Target, a pSer/pThr/pTyr-binding forkhead-associated (FHA) protein from Leucobacter aridicollis: MTVAVRNEPEDFDSTVMVSRSSATNCVLVLPDGSEYPLSTDTILGRRPDASPHVQTLALPDATKTLSRTHARIWYDGTHWCLEDLGSVNGVSVLAEDNTERVLDAGVATPLMSPRFKLGTLEVTLAVPSA

Starting binder, a nanobody numbered sequentially along its chain: QVQLVESGGGSAQPGGSLRLSCAVSGSTSRIFYYGWFRQAPGKQRELVARIATADGSTNYADSVKGRFTISRDNGWNTVYLQSNSLKPEDSAVYYCNVMKLDPRLGVLNIYWGQGTQVTVSS

Folding the sequences together gives this model.
Amino acid sequence: MTVAVRNEPEDFDSTVMVSRSSATNCVLVLPDGSEYPLSTDTILGRRPDASPHVQTLALPDATKTLSRTHARIWYDGTHWCLEDLGSVNGVSVLAEDNTERVLDAGVATPLMSPRFKLGTLEVTLAVPSA
Amino acid sequence: QVQLVESGGGSAQPGGSLRLSCAVSGSTSRIFYYGWFRQAPGKQRELVARIATADGSTNYADSVKGRFTISRDNGWNTVYLQSNSLKPEDSAVYYCNVMKLDPRLGVLNIYWGQGTQVTVSS
């Protein structure tokens, strides 16, 4: 007698969950291959100011083009979004063919490519360990 | 799904060379990066070399610049790491990986091979 009830799947179902919350399990990957775990709403910069309402993430940048408070990245429930917070050297998104689109400061932009630049620092949005 | 199989590891003397290969098969569209990483016991995994599909540009760890070269065949079916002038500190498990676009989420998924051991005698 097989009793399927004993092996009740905790979260499934052997079926793949279609939850969109797995999109929030991301890292930023820097050119040296280092990974920085990402919150769902994060201020990026060389030394971003602490805030009780949003996480901050300091990124190393040997090119020294990263502003103290440079950009905001967040998940809106559908897409990761990026906004230049008035940085000195700008924010751009890189298409698959390396064409570069510079963002207007203060304008939230849904990311259609996982590659972007903070000044000259290239950063990649990824899910670790597939 | 992507499958990655490393080969070419083994033992070498200081100053020697090894050529690592990574066979890449399965669902290989939309791969943005191919890379080699390594991990020595008790250490964090670190990038060794990476090549971008968009323009062939490469990145190397400072510790291997001038000694290691990442390359690939014309079809991106195999990625190589030519590892010259080997030192004992190059001893590690070497992993290849790919970063492949998930078009539904707009992020890259990272896929790893099983690793191949490189041992350079001290």

The site centers on the target's C-terminal strand, Thr124 to Val127, and the tail that follows. The binder's CDR3 runs alongside, forming backbone hydrogen bonds with target Leu125, Val127 and Ala130. CDR1 faces target Glu96, Pro114 and Arg115, CDR2 reaches target Asn98 and Pro31, and the framework meets target Asp32 and Gly33. All structures and binding outcomes here are predictions from modeled complexes, and none is measured.

## Variant 1: position 110

Mutating isoleucine 110 to methionine in CDR3 is flagged for a possible large loss of predicted affinity. Binder Ile110 rests against target Ala126, Val127 and Pro128, with backbone hydrogen bonds to Val127 and Ala130. The variant cannot be placed reliably, so no new contacts explain the loss. The starting design remains the incumbent.

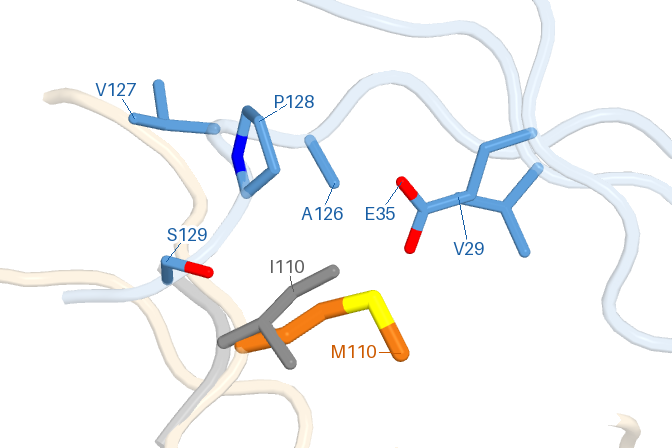
Isoleucine 110 to methionine is overlaid on the earlier pose near target Ala126, Val127 and Pro128, with the old side chain gray, the new one orange and target residues blue. Here and below, any dashes link polar atoms that lie close in one sampled model; some don't hold up in repeat predictions, and the text doesn't count them.

## Variant 2: position 108

One would expect leucine 108 to isoleucine, also in CDR3, to bind more weakly than the incumbent. Either side chain touches target Pro114, Thr124 and Ala126, and the backbone bonds to Leu125 and Val127 persist. However, binder Asn59 loses its hydrogen bond to target Pro31, and binder Leu105 leaves target Ala23. The altered branching may fit less well, and the mutation is dropped.

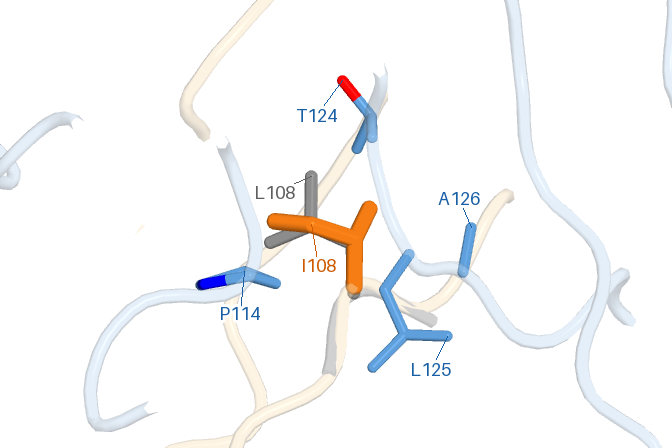
Leucine 108 to isoleucine is shown beside target Pro114, Thr124 and Ala126.

## Variant 3: position 54

Alanine 54 to lysine, in CDR2, appears in the model to impair binding severely. The alanine only grazes target Glu96 and Asn98. A positive charge might seem suited to this acidic neighborhood, but no credible complex emerges and the cause is unclear. The alanine stays.

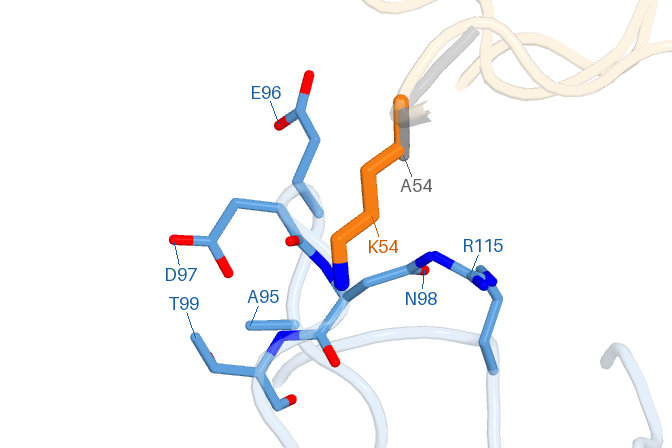
Alanine 54 to lysine is overlaid on the earlier pose near target Glu96, Asp97 and Asn98.

## Variant 4: position 108

Leucine 108 to valine seems to help predicted binding. Valine keeps the leucine's packing partners and backbone bonds, suggesting that a smaller side chain sits more comfortably against the target strand. Binder Arg50 gains contact with target Pro31, although binder Tyr33 and Asp55 lose hydrogen bonds to target Arg115 and Asn98, respectively, and binder Leu105 leaves target Ala23. This variant becomes the incumbent.

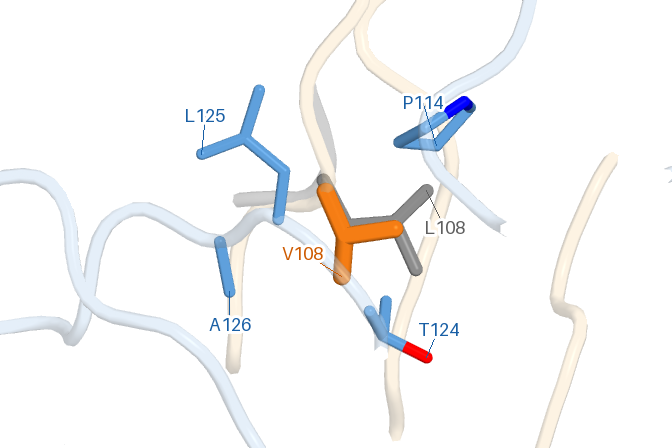
Leucine 108 to valine is shown beside target Pro114, Thr124 and Ala126.

## Variant 5: position 33

Predicted binding worsens with tyrosine 33 to glutamate in CDR1. The tyrosine lies against target Arg115, whereas glutamate finds no stable partner despite its complementary charge. Binder Phe32 also loses target Glu96 and Pro114, and binder Met99 loses target Thr124. The ring may support neighboring contacts, and it is retained.

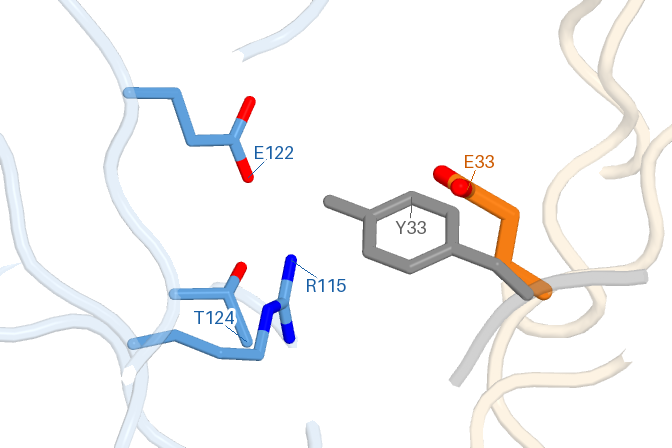
Tyrosine 33 to glutamate is shown near target Arg115, Glu122 and Thr124.

## Variant 6: position 33

Tyrosine 33 to isoleucine is flagged for a possible steep drop in computed affinity. No dependable binding arrangement is found. Together with the glutamate result, this suggests that neither charge nor hydrophobicity alone replaces a flat ring against target Arg115. The incumbent stands.

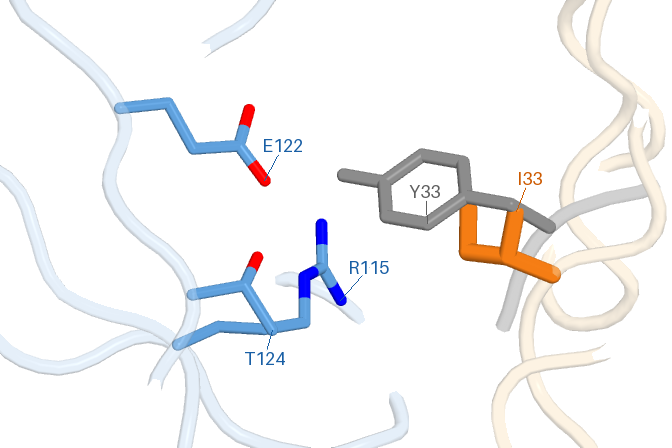
Isoleucine replaces tyrosine 33 near target Arg115, Glu122 and Thr124.

## Variant 7: position 30

The arginine 30 to asparagine variant, altered in CDR1, would be expected to bind far more weakly. Arginine forms a salt bridge with target Glu96, while the shorter, neutral asparagine makes no lasting contact. The binder shifts: its Tyr33 regains a hydrogen bond to target Arg115, but its Ile110 loses the backbone bond to target Val127. The salt bridge plausibly anchors the orientation, and arginine is kept.

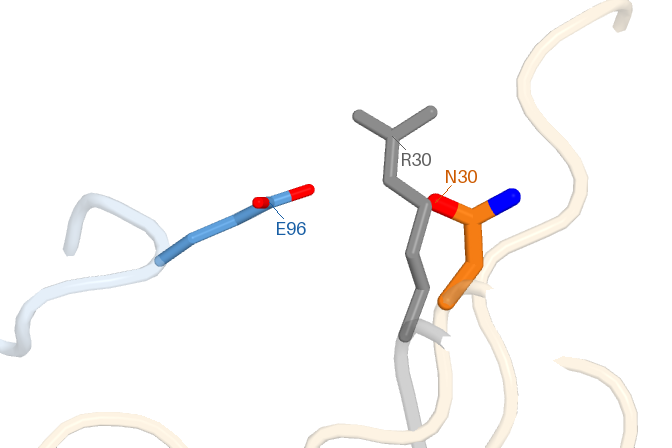
Arginine 30 to asparagine is shown opposite target Glu96.

## Variant 8: position 110

Modeled now alongside Val108, isoleucine 110 to methionine appears to enhance binding. Like isoleucine in the incumbent, methionine contacts target Ala126 and Pro128 and bonds through its backbone to Val127, so the contacts do not explain the gain. Only Val108 distinguishes this design from variant 1. Because binder positions 108 and 110 both touch target Ala126, the smaller valine may leave room for methionine. Both mutations are carried forward.

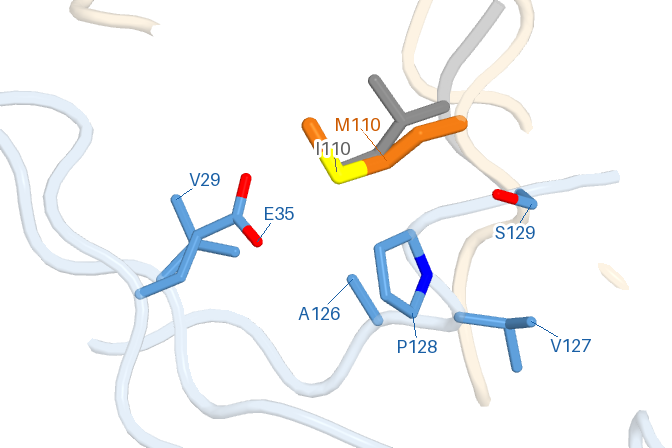
Isoleucine 110 to methionine is shown beside target Val29, Ala126 and Pro128.

## Variant 9: position 108

Valine 108 to methionine seems to hurt predicted binding badly. Valine fits among target Pro114, Thr124 and Ala126, but the methionine variant has no trustworthy placement. A long side chain may crowd the backbone pairing, consistent with valine faring better than leucine and isoleucine. Valine remains.

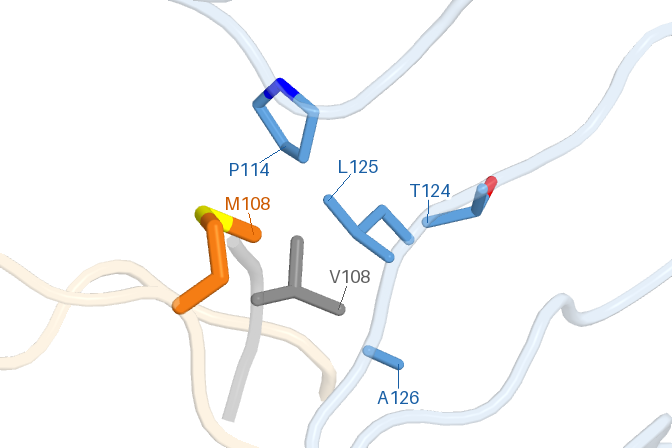
Valine 108 to methionine is overlaid on the earlier pose near target Pro114, Thr124 and Ala126.

## Variant 10: position 110

Computed binding worsens sharply with methionine 110 to leucine. Leucine keeps target Ala126 and the backbone bond to Val127, and adds a backbone hydrogen bond to Ser129, but it loses Pro128. With Val108 present, an unbranched, flexible chain may fit this surface best. The incumbent is unchanged.

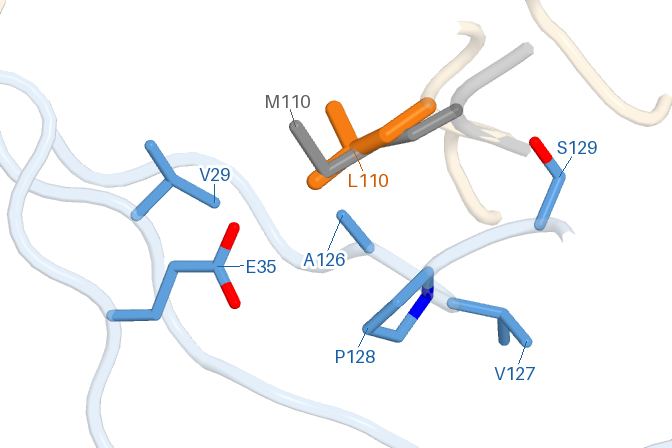
Methionine 110 to leucine is shown near target Ala126, Pro128 and Ser129.

## Variant 11: position 106

Glycine 106 to tyrosine, in CDR3, is flagged for a possible gain in predicted affinity. Glycine only brushes target Ser113 and Pro114, whereas tyrosine settles against Met112 and Ser113. The ring probably covers a stretch of target loop that glycine leaves exposed. This variant becomes the incumbent.

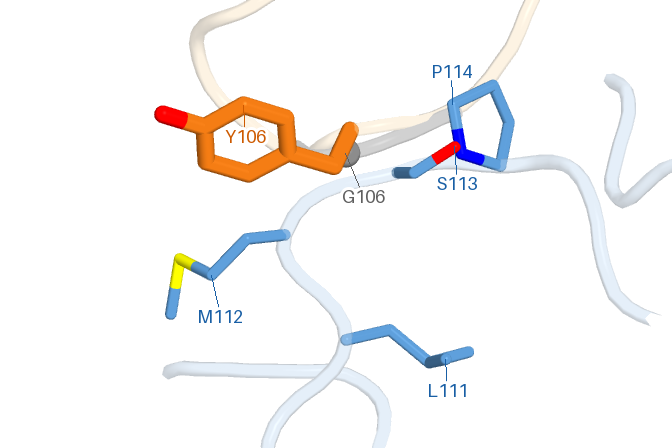
Glycine 106 to tyrosine is shown beside target Met112, Ser113 and Pro114.

## Variant 12: position 55

One would expect aspartate 55 to tyrosine, in CDR2, to bind much more weakly. In the incumbent, aspartate hydrogen-bonds to target Asn98, while tyrosine merely skims Asp97 and Asn98. Added contacts from binder Tyr33 to target Arg115 and binder Tyr106 to target Leu111 do not compensate. A compact polar group seems better suited here, and aspartate stays.

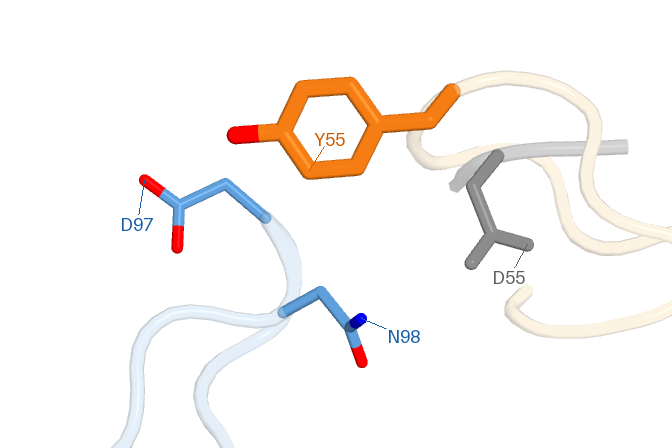
Aspartate 55 to tyrosine is shown near target Asp97 and Asn98.

## Variant 13: position 54

Alanine 54 to leucine appears to leave modeled binding about the same. Leucine makes fuller contact, against target Asp97 and Asn98, but binder Asp55 loses its hydrogen bond to Asn98, and these changes may cancel. Bulk alone therefore seems not to explain the lysine result. The mutation is not adopted.

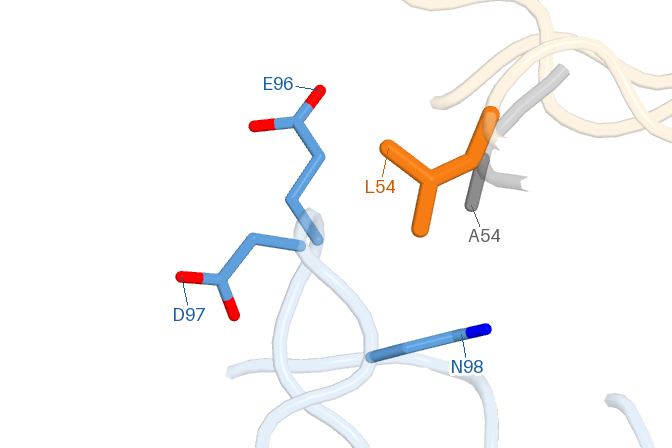
Alanine 54 to leucine is shown beside target Glu96, Asp97 and Asn98.

## Variant 14: position 106

Tyrosine 106 to phenylalanine seems roughly neutral for predicted binding. Phenylalanine preserves the contacts with target Met112 and Ser113, and binder Leu101 picks up target Glu96. The hydroxyl thus appears dispensable, with the ring doing the work. The incumbent keeps its tyrosine.

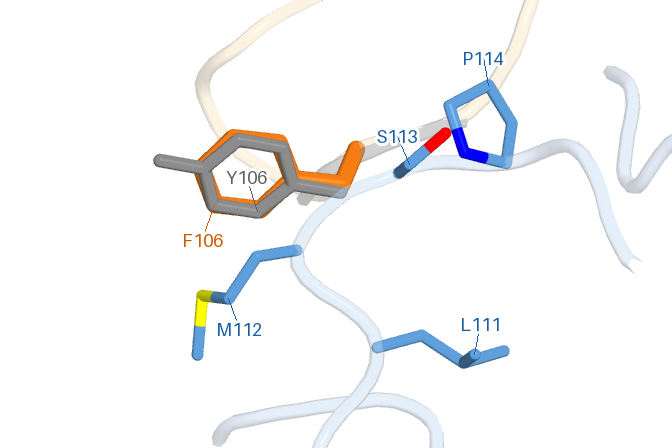
Tyrosine 106 to phenylalanine is shown beside target Met112 and Ser113.

## Variant 15: position 32

Predicted binding improves with phenylalanine 32 to arginine in CDR1. Phenylalanine touches target Glu96, Pro114 and Arg115, while arginine keeps only Glu96 and forms a salt bridge with it. Binder Arg30 gives up its own bridge to that residue, binder Tyr33 loses a hydrogen bond to target Glu122, and binder Tyr106 gains target Leu111. Position 32 may present the charge more favorably. The mutation is carried forward.

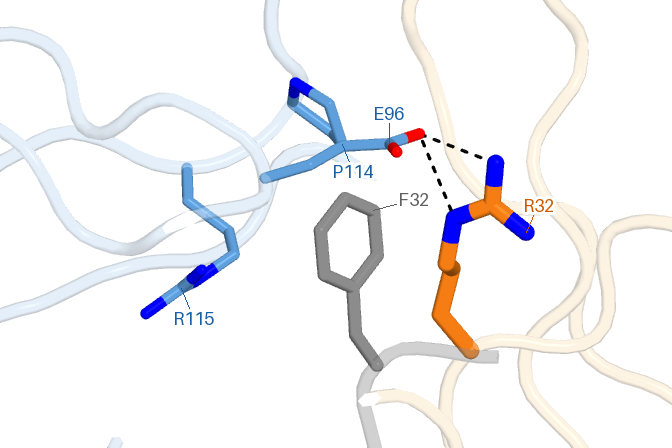
Phenylalanine 32 to arginine is shown near target Glu96, Pro114 and Arg115.

## Variant 16: position 109

Asparagine 109 to serine, in CDR3, is flagged for a possible large fall in computed affinity. Asparagine lightly touches target Val127 and Ala130, and serine only Val127, yet the binder moves. Its Gln44 gains target Asp32, but its Leu47 loses a backbone bond there, its Phe37 leaves target Gly33, and its Met110 leaves target Ala126. Asparagine may help shape the loop, and it is retained.

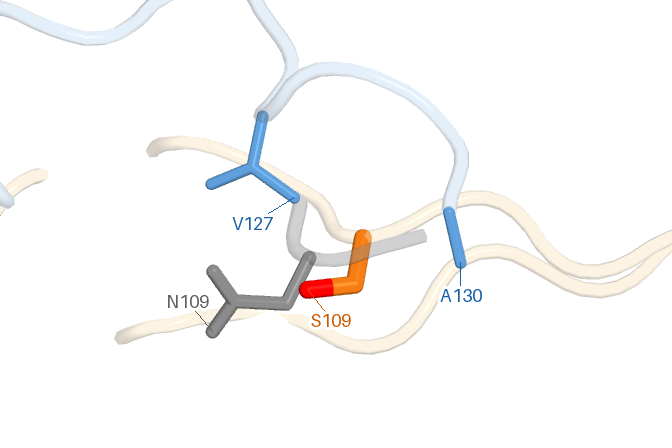
Asparagine 109 to serine is shown near target Val127 and Ala130.

## Variant 17: position 106

The tyrosine 106 to threonine variant would be expected to bind far more weakly than the incumbent. Threonine retains target Leu111, Met112 and Ser113 and adds Pro114, while binder Leu105 slides from target Ala23 to Ser22. These contacts do not account for the loss, though the phenylalanine result suggests that a broad aromatic face matters. Tyrosine stays.

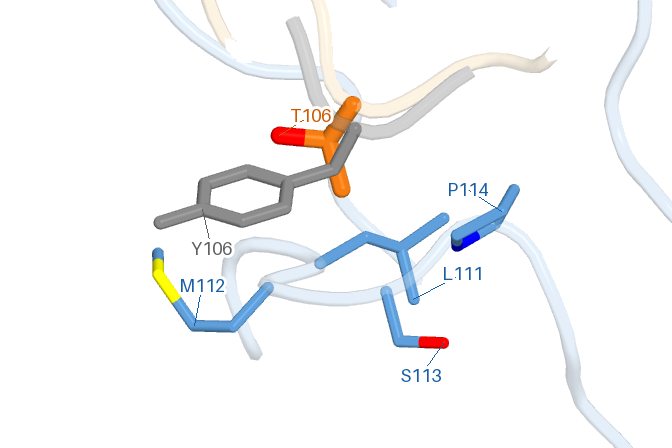
Tyrosine 106 to threonine is shown beside target Leu111, Met112, Ser113 and Pro114.

## Variant 18: position 110

Methionine 110 to phenylalanine appears in the model to impair binding greatly. In the incumbent, methionine contacts target Val29, Ala126 and Pro128, with backbone bonds to Val127 and Ala130. Phenylalanine yields no convincing complex, perhaps because a rigid ring cannot adapt to this space. Methionine is kept.

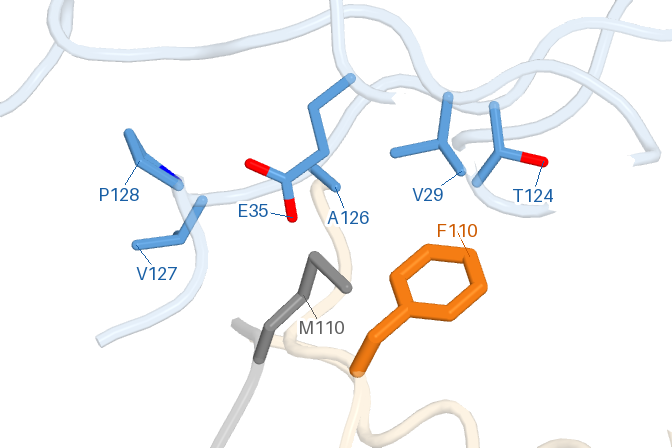
Phenylalanine replaces methionine 110 near target Val29, Ala126 and Pro128.

## The resulting design

Variant 15 is the best design overall. It combines phenylalanine 32 to arginine, glycine 106 to tyrosine, leucine 108 to valine and isoleucine 110 to methionine. It is predicted to bind far better than the starting design, with a confidently modeled interface.

Final sequence: QVQLVESGGGSAQPGGSLRLSCAVSGSTSRIRYYGWFRQAPGKQRELVARIATADGSTNYADSVKGRFTISRDNGWNTVYLQSNSLKPEDSAVYYCNVMKLDPRLYVVNMYWGQGTQVTVSS

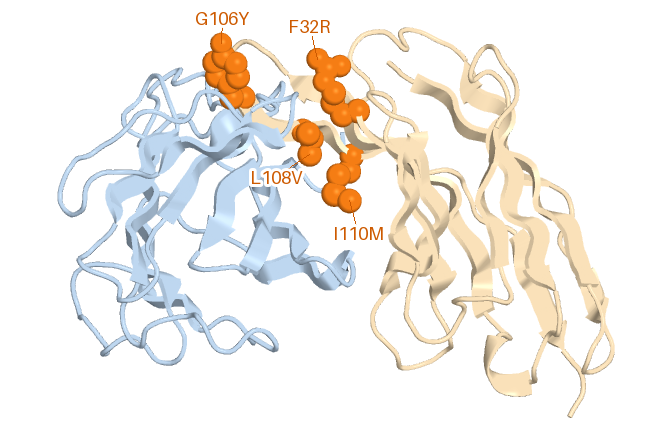
The final complex is shown with the target pale blue, the binder pale orange and the side chains that differ from the start as orange spheres.

The predictions favor a CDR3 whose backbone pairs with target Leu125, Val127 and Ala130. Along it, binder position 108 prefers a small valine, position 110 a flexible methionine provided that valine is present, and position 106 an aromatic ring against target Leu111 to Ser113. Away from this loop, they favor an arginine paired with target Glu96, best supplied from binder position 32, while binder Phe37 and Leu47 meet target Gly33 and Asp32.

They also favor keeping binder Tyr33, Asp55 and Asn109, although none is a prominent contact in the final model. The binder substitutions to avoid are larger side chains at 108, leucine or phenylalanine at 110, threonine at 106, lysine at 54 and, at least without Arg32, asparagine at 30.